Engineer: The target is bacterial ribose 1,5-bisphosphate phosphokinase PhnN: MSHSESIPGTLFLIVGPSGSGKDSLLNGARVALADKSDVIFVRRVITRPASAGGENHRAVDEATFEKMRSDKAFALHWDAHDLRYGVPAEVRGDLAQGRKVVVNASRGILDTARASFPKVQVISVTVPQGILAQRLRARGRENEQQIQRRLERAQAFDLKGNDVVALDNGGSLDEAVARFVVLLGQ

The starting minibinder is: QRERREYRGYRYGYEGLSPEGRARMRILQRMINIAAEMALQSDDPEERERLMRMMAILTRMIREIAAQ

In silico complex, binder last:
Amino acid sequence: MSHSESIPGTLFLIVGPSGSGKDSLLNGARVALADKSDVIFVRRVITRPASAGGENHRAVDEATFEKMRSDKAFALHWDAHDLRYGVPAEVRGDLAQGRKVVVNASRGILDTARASFPKVQVISVTVPQGILAQRLRARGRENEQQIQRRLERAQAFDLKGNDVVALDNGGSLDEAVARFVVLLGQ
Amino acid sequence: QRERREYRGYRYGYEGLSPEGRARMRILQRMINIAAEMALQSDDPEERERLMRMMAILTRMIREIAAQ
Repeated sequence: MSHSESIPGTLFLIVGPSGSGKDSLLNGARVALADKSDVIFVRRVITRPASAGGENHRAVDEATFEKMRSDKAFALHWDAHDLRYGVPAEVRGDLAQGRKVVVNASRGILDTARASFPKVQVISVTVPQGILAQRLRARGRENEQQIQRRLERAQAFDLKGNDVVALDNGGSLDEAVARFVVLLGQ
Repeated sequence: QRERREYRGYRYGYEGLSPEGRARMRILQRMINIAAEMALQSDDPEERERLMRMMAILTRMIREIAAQ
């Protein structure tokens, strides 16, 4: 019996509130694990225009996204904040080969993913409220009322389930990346 | 392999490194992978903590090289 042919890979869904540092954590792990051929960090398809310094997604317009969706090009897709997000269908091939697939995801698609894939692990990025508030204020993009709403949303971001592991990102990014790498190695 | 490049994430910062810088990067990446594997297999909490601290240092070194 082959070691890898009967064991599907794990779909890792990385979720966390705005301001949790999820993008930095994902980028750090991607760089640290770049030499591992069995860990795939997915480049998402998003209707947001390309932006410097942010996620390096594949930017498409709405018409292109809808055509891709109707052509069944996505293994997962969802809408959030007037944008559309897609995970390329090719990830199913990687999973079938026993590879680990890492997706920056919304908590809104967790149940869909659990129903569609045999092996799912949710990694919930968390930040203590005081530290999140400090980070949001330091960015200078929001007024105090907007910051309060983000803090309330983050507090409500309490995920439970047998497939959920919390990952604290309230301290050093390098320490959080190390923990993330270990979680992805499972 | 060619087909997988279109949906994978891409590398930031270290594609402009010298051949020596890229070689050093790969060594650090291998060290992180080994340390992670050791941490996953260890039953000793103190050993796991030491490995996690080592991995954090290696992660910082990678970030510093990638920022050059």

Analyst: All structures and binding outcomes here are computed predictions, not laboratory measurements.

Engineer: The binder's M55, in helix 4, rests against the target's A178, V181 and V182. Hypothetically, would M55->A make binding worse or better?

Analyst: Neither, by prediction, so the starting design remains the parent. Alanine only grazes A178, while the binder's Y14 and A36 gain contact with the target's A34 and V182, respectively. Those gains may offset the lost packing.

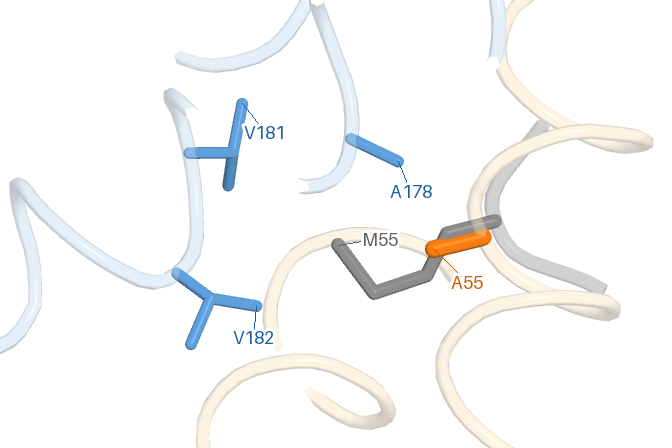
M55->A beside target A178, V181 and V182, with the old side chain gray, the new one orange and target residues blue. Throughout, dashed lines are the polar contacts of just the one model drawn; the text follows the consensus of the predictions, so the two can differ.

Engineer: The binder's Q29, in helix 3, hydrogen-bonds to the backbone of target V31 and touches A32. Does Q29->N leave binding intact?

Analyst: No, it impairs predicted binding. The shorter amide bonds to the backbones of target V31 and A32 and meets D35, while binder Y14 reaches target A34. These contacts don't explain the loss.

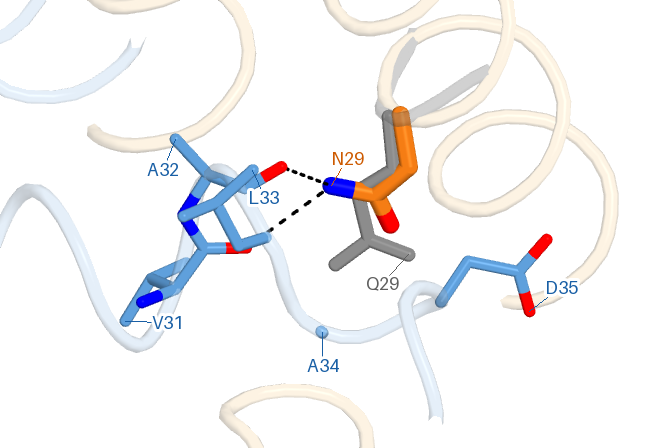
Q29->N with target V31, A32 and D35.

Engineer: On the same helix, N33 lies against the target's K36. Does N33->L weaken the interaction?

Analyst: Yes, the modelled interaction weakens. Leucine still touches K36, but a polar amide may suit that charged neighbor better than a hydrocarbon does.

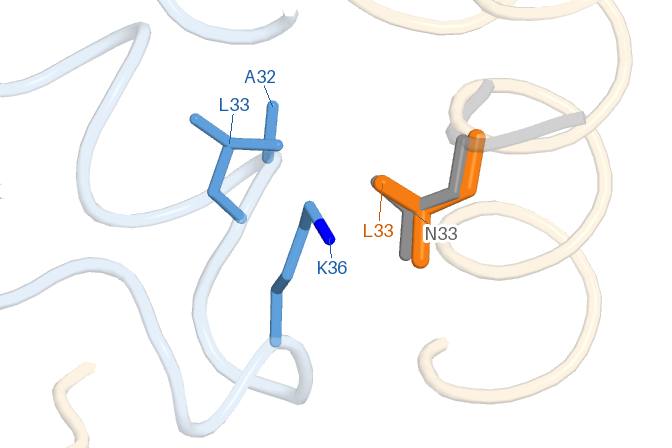
N33->L with target A32, L33 and K36.

Engineer: Farther along helix 3, L40 nestles against the target's V182, G185 and Q186. Would L40->V make this a worse binder or a better one?

Analyst: Far worse, in the prediction. Valine only brushes V182 and Q186, and the binder shifts position. The shorter side chain probably cannot fill the space leucine occupies.

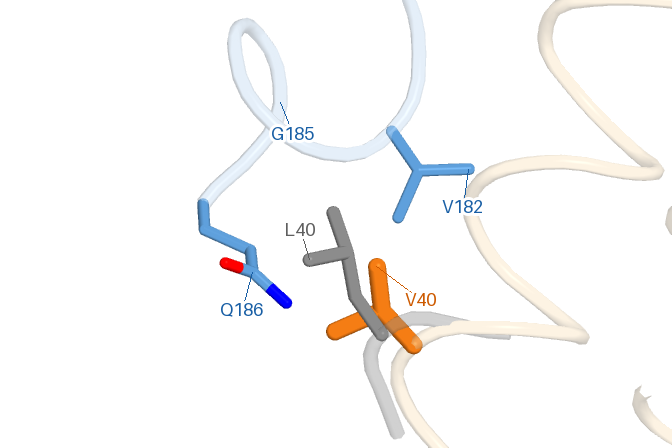
L40->V with target V182, G185 and Q186.

Engineer: The binder's R11, in helix 2, hydrogen-bonds to the backbone of target A34. Does binding survive R11->W intact?

Analyst: No, computed binding suffers badly. The candidate docks differently, with tryptophan against target P88. Trading a flexible hydrogen-bond donor for a bulky ring may undermine the original placement.

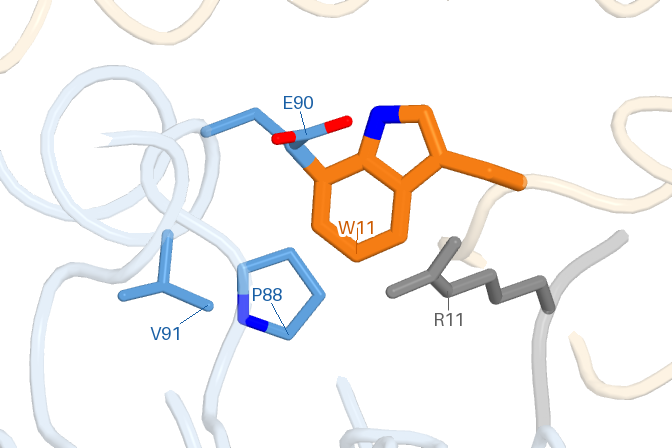
R11->W with target P88, E90 and V91, the old binder overlaid on the new pose.

Engineer: Back at binder L40, next to target V182, G185 and Q186, does L40->F weaken the interaction?

Analyst: Yes, it is predicted to weaken greatly, and no reliable bound arrangement emerges. Phenylalanine and valine are both hydrophobic, so this position seems to depend on leucine's size and shape.

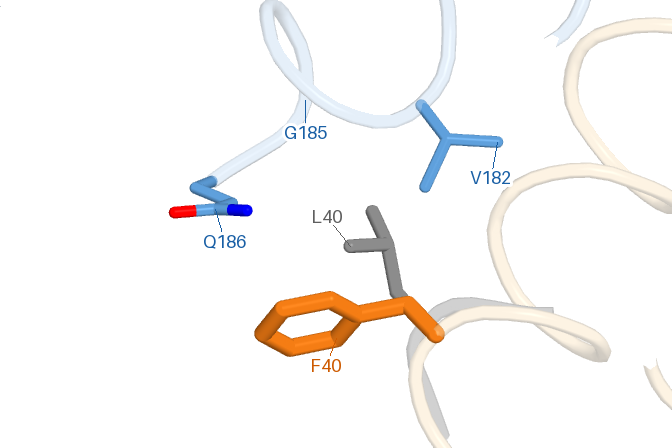
L40->F with target V182, G185 and Q186.

Engineer: The binder's R63, in helix 4, forms a salt bridge with target D174. Would R63->P hurt binding or help it?

Analyst: It is expected to hurt severely, and the candidate's placement is uncertain. Proline removes the positive charge and tends to disrupt helices, so either effect could be responsible.

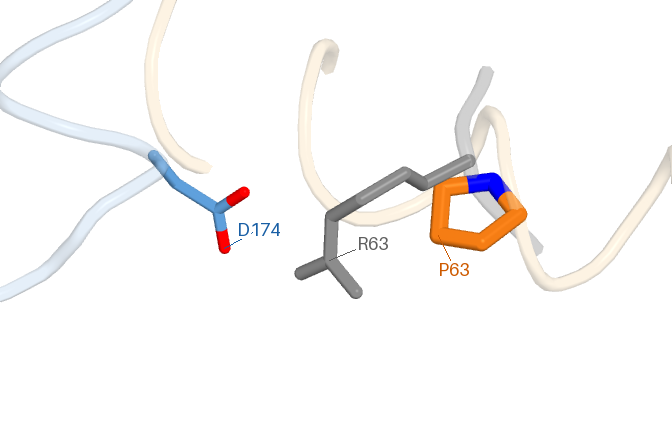
R63->P with target D174.

Engineer: Does L40->E, replacing the binder leucine that meets target V182, G185 and Q186, leave binding intact?

Analyst: No, predicted binding falls sharply, with no dependable docking. Burying a charge beside V182 is probably costly, and glutamate, like the other replacements, lacks leucine's shape.

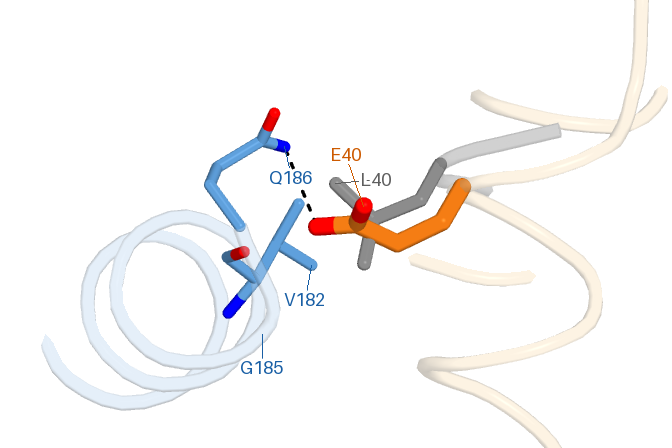
L40->E with target V182, G185 and Q186.

Engineer: The binder's G13, in helix 2, has no consistent contact with the target. Does G13->I weaken the interaction?

Analyst: No, the modelled interaction tightens, and this candidate becomes the parent. Isoleucine reaches the target's R30, V31 and A34, although binder Y10 leaves target N56 and binder R60 loses its salt bridge to target D174. The added nonpolar packing plausibly outweighs those losses, and replacing glycine may also steady the helix.

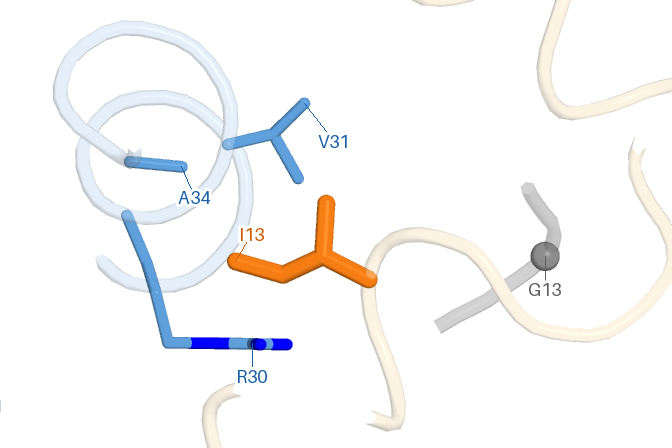
G13->I with target R30, V31 and A34, the old binder overlaid on the new pose.

Engineer: R8, in a binder loop, touches target I40 and sits near the similarly charged R99. Would R8->K make the new parent worse or better at binding?

Analyst: Neither, as computed, so the mutation is not kept. Lysine retains the I40 contact and adds a salt bridge to target D94. It remains near R99, where repulsion may limit any benefit.

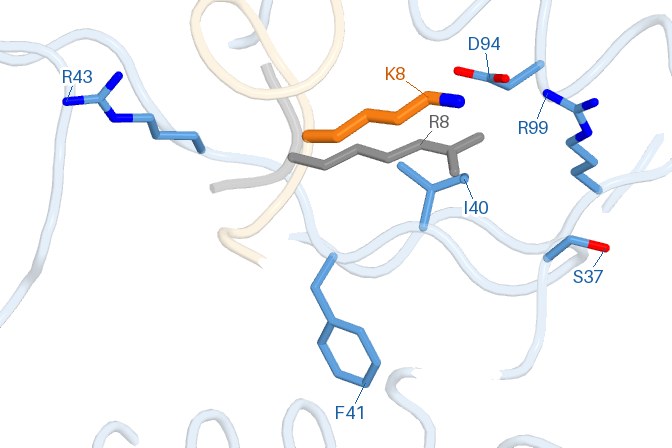
R8->K with target I40, D94 and R99.

Engineer: The binder's Y14, in helix 2, only skims target A34 and D35. Does Y14->I preserve binding?

Analyst: No, it impairs predicted binding. The new isoleucine makes no lasting contact. Binder I13 loses target A34 and binder Q29 loses its packing against target A32, though binder Y10 regains target N56. The tyrosine may help position nearby interface residues.

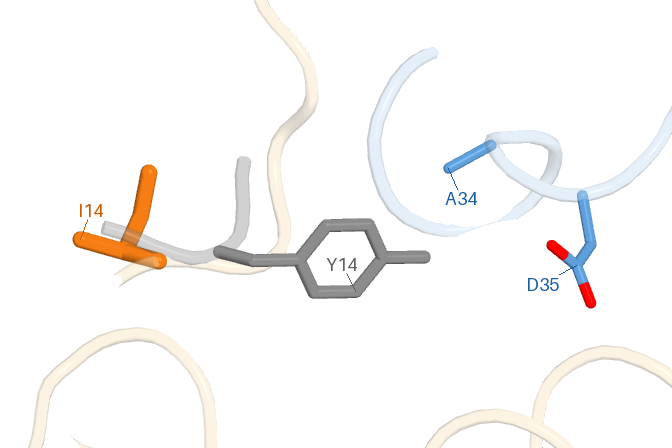
Y14->I with target A34 and D35.

Engineer: Also in helix 2, Y12 leans on the target's N56. Does Y12->S weaken the interaction?

Analyst: Yes, drastically in the prediction, leaving no trustworthy bound position. Serine keeps a hydroxyl but gives up the ring, which may support both that contact and the binder's own fold.

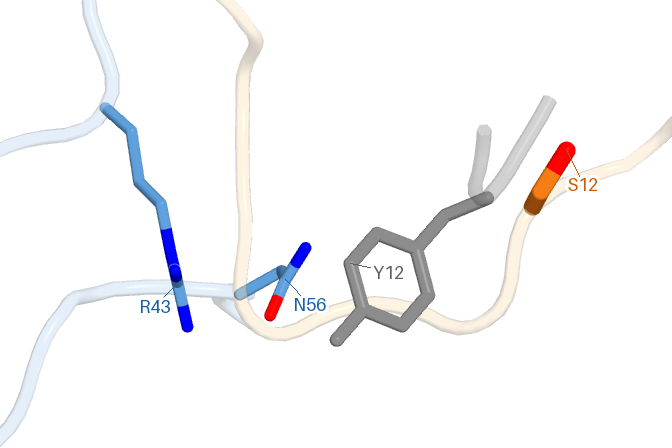
Y12->S with target R43 and N56, the candidate overlaid on the parent's pose.

Engineer: The binder's T59, in helix 4, sits against target D174 and V177. Hypothetically, would T59->V make binding worse or better?

Analyst: Better, by prediction, so it joins G13->I in the parent. Valine touches the same residues. It has nearly threonine's shape, with a methyl replacing the hydroxyl, which probably suits V177 and costs less to remove from water.

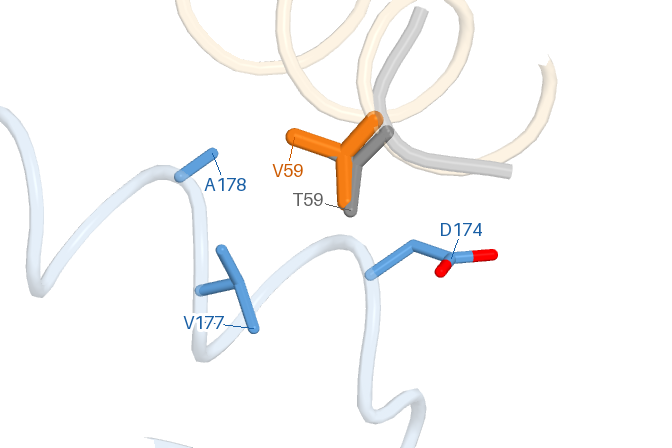
T59->V with target D174, V177 and A178.

Engineer: Binder Q29 still bonds to the backbone of target V31 and touches A32. Does Q29->Y leave binding intact?

Analyst: No, computed binding declines. Tyrosine keeps both contacts and adds target D35, which gains a hydrogen bond from binder Y14 but loses a salt bridge with binder R30. Binder Y7 also loses target I40. Both replacements for Q29 press against D35, so crowding there might be unfavorable.

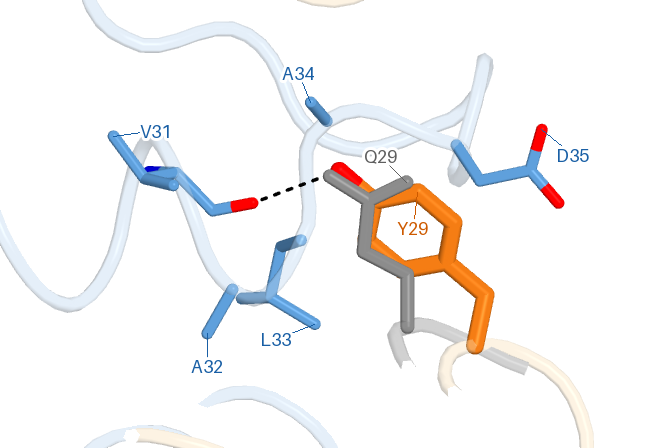
Q29->Y with target V31, A32 and D35.

Engineer: In this parent, G9 in helix 2 has no persistent target contact. Does G9->N weaken the interaction?

Analyst: No, the predicted interaction is essentially unaffected, and the parent stays. Asparagine finds no regular partner either, which may explain the tolerance, although binder Y7 loses contact with target I40.

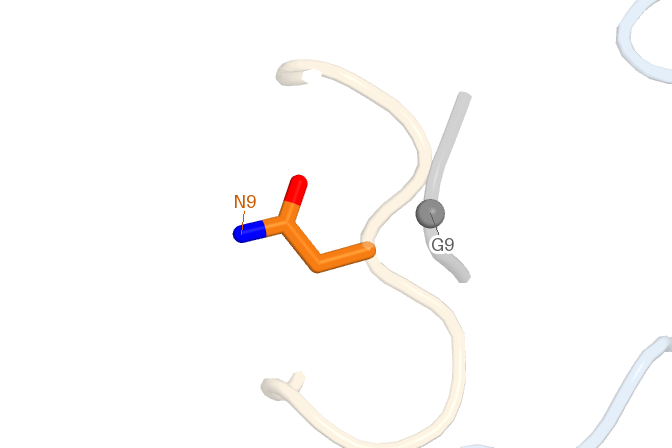
G9->N, with the old binder overlaid on the new pose and no target residue near enough to draw.

Engineer: The binder's A56, in helix 4, lies against target D174 and E175. Would A56->V worsen binding or improve it?

Analyst: Neither, as modelled, so alanine stays. Valine keeps those contacts, while binder V59 reaches target A178 and binder R63 reaches target L173. Binder Y7 loses target I40. Extra hydrocarbon probably offers little beside acidic side chains.

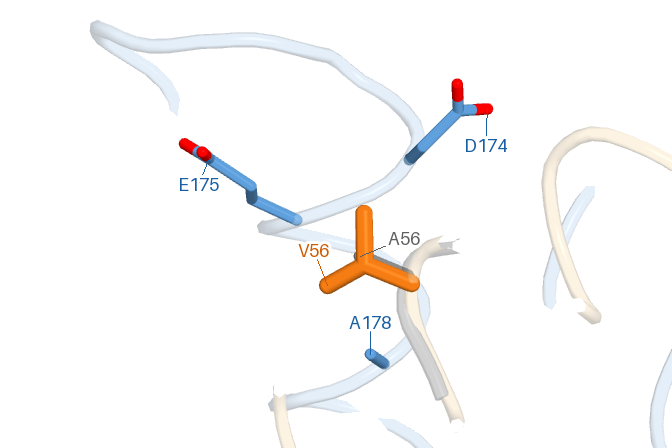
A56->V with target D174, E175 and A178.

Engineer: Does A56->I, putting a still larger group beside target D174 and E175, leave binding intact?

Analyst: Yes, predicted binding is essentially untouched, and the parent is unchanged. Isoleucine meets the same pair, while binder Q29, V59 and R63 gain target D35, A178 and L173, respectively. The site appears to accommodate bulk without rewarding it.

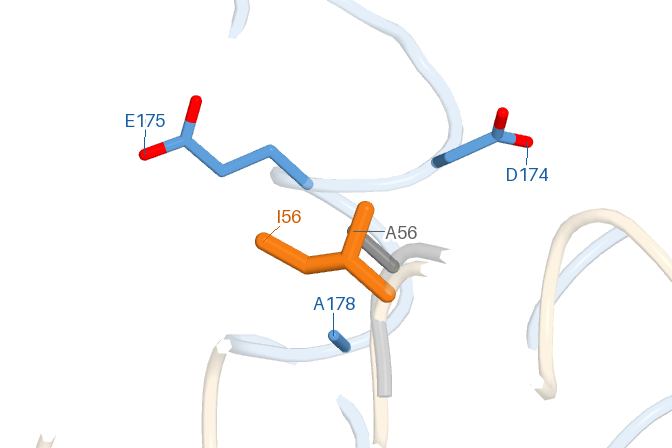
A56->I with target D174, E175 and A178.

Engineer: The binder's Y7, in helix 1, contacts target I40, V42 and E90. Does Y7->H weaken the interaction?

Analyst: No, the computed interaction is about the same, so tyrosine stays. Histidine touches target P88 and E90, hydrogen-bonds to D94 and pairs backbone to backbone with R43. These polar contacts may compensate for the lost nonpolar ones.

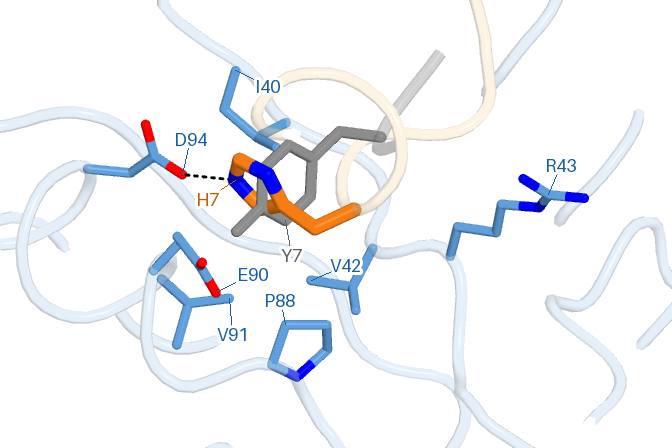
Y7->H with target I40, V42, R43, P88, E90 and D94.

Engineer: Which design comes out best overall?

Analyst: The one carrying G13->I + T59->V, predicted to bind far better than the start, with a confidently modelled interface.

Its sequence is: QRERREYRGYRYIYEGLSPEGRARMRILQRMINIAAEMALQSDDPEERERLMRMMAILVRMIREIAAQ

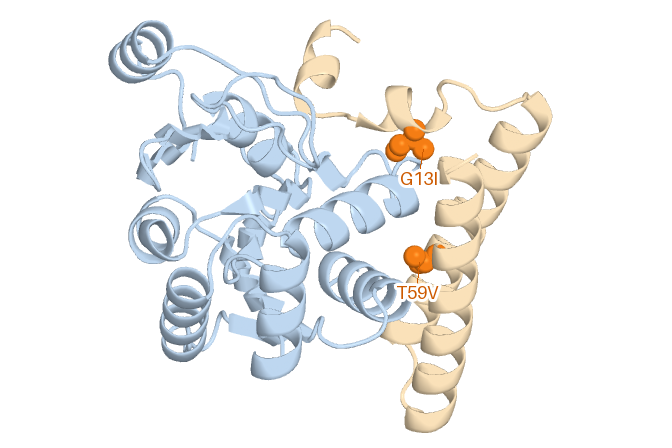
The final complex, with the target pale blue, the binder pale orange and the side chains from G13->I + T59->V as orange spheres.

Engineer: What does this target want from a binder?

Analyst: The predictions favor well-fitted nonpolar side chains against the target's helices: isoleucine at binder position 13 against target R30 and V31, valine at 59 against target V177, and leucine at 40 against target V182, G185 and Q186.

Around that packing, they favor keeping the binder's polar Q29 for the backbone of target V31, N33 beside target K36, and R63 paired with target D174. Binder R11, Y12 and Y14 also appear worth retaining, even though they are not among the final design's steady contacts. Binder positions 7, 8, 9, 55 and 56 tolerate the mutations tried without a predicted gain.

The predictions disfavor a shorter, aromatic or acidic residue at binder position 40, proline at 63, tryptophan at 11, loss of the rings at 12 and 14, leucine at 33, and asparagine or tyrosine at 29. Added contacts alone are a poor guide to predicted binding, which seems to depend more on how well a side chain's shape and polarity suit its site.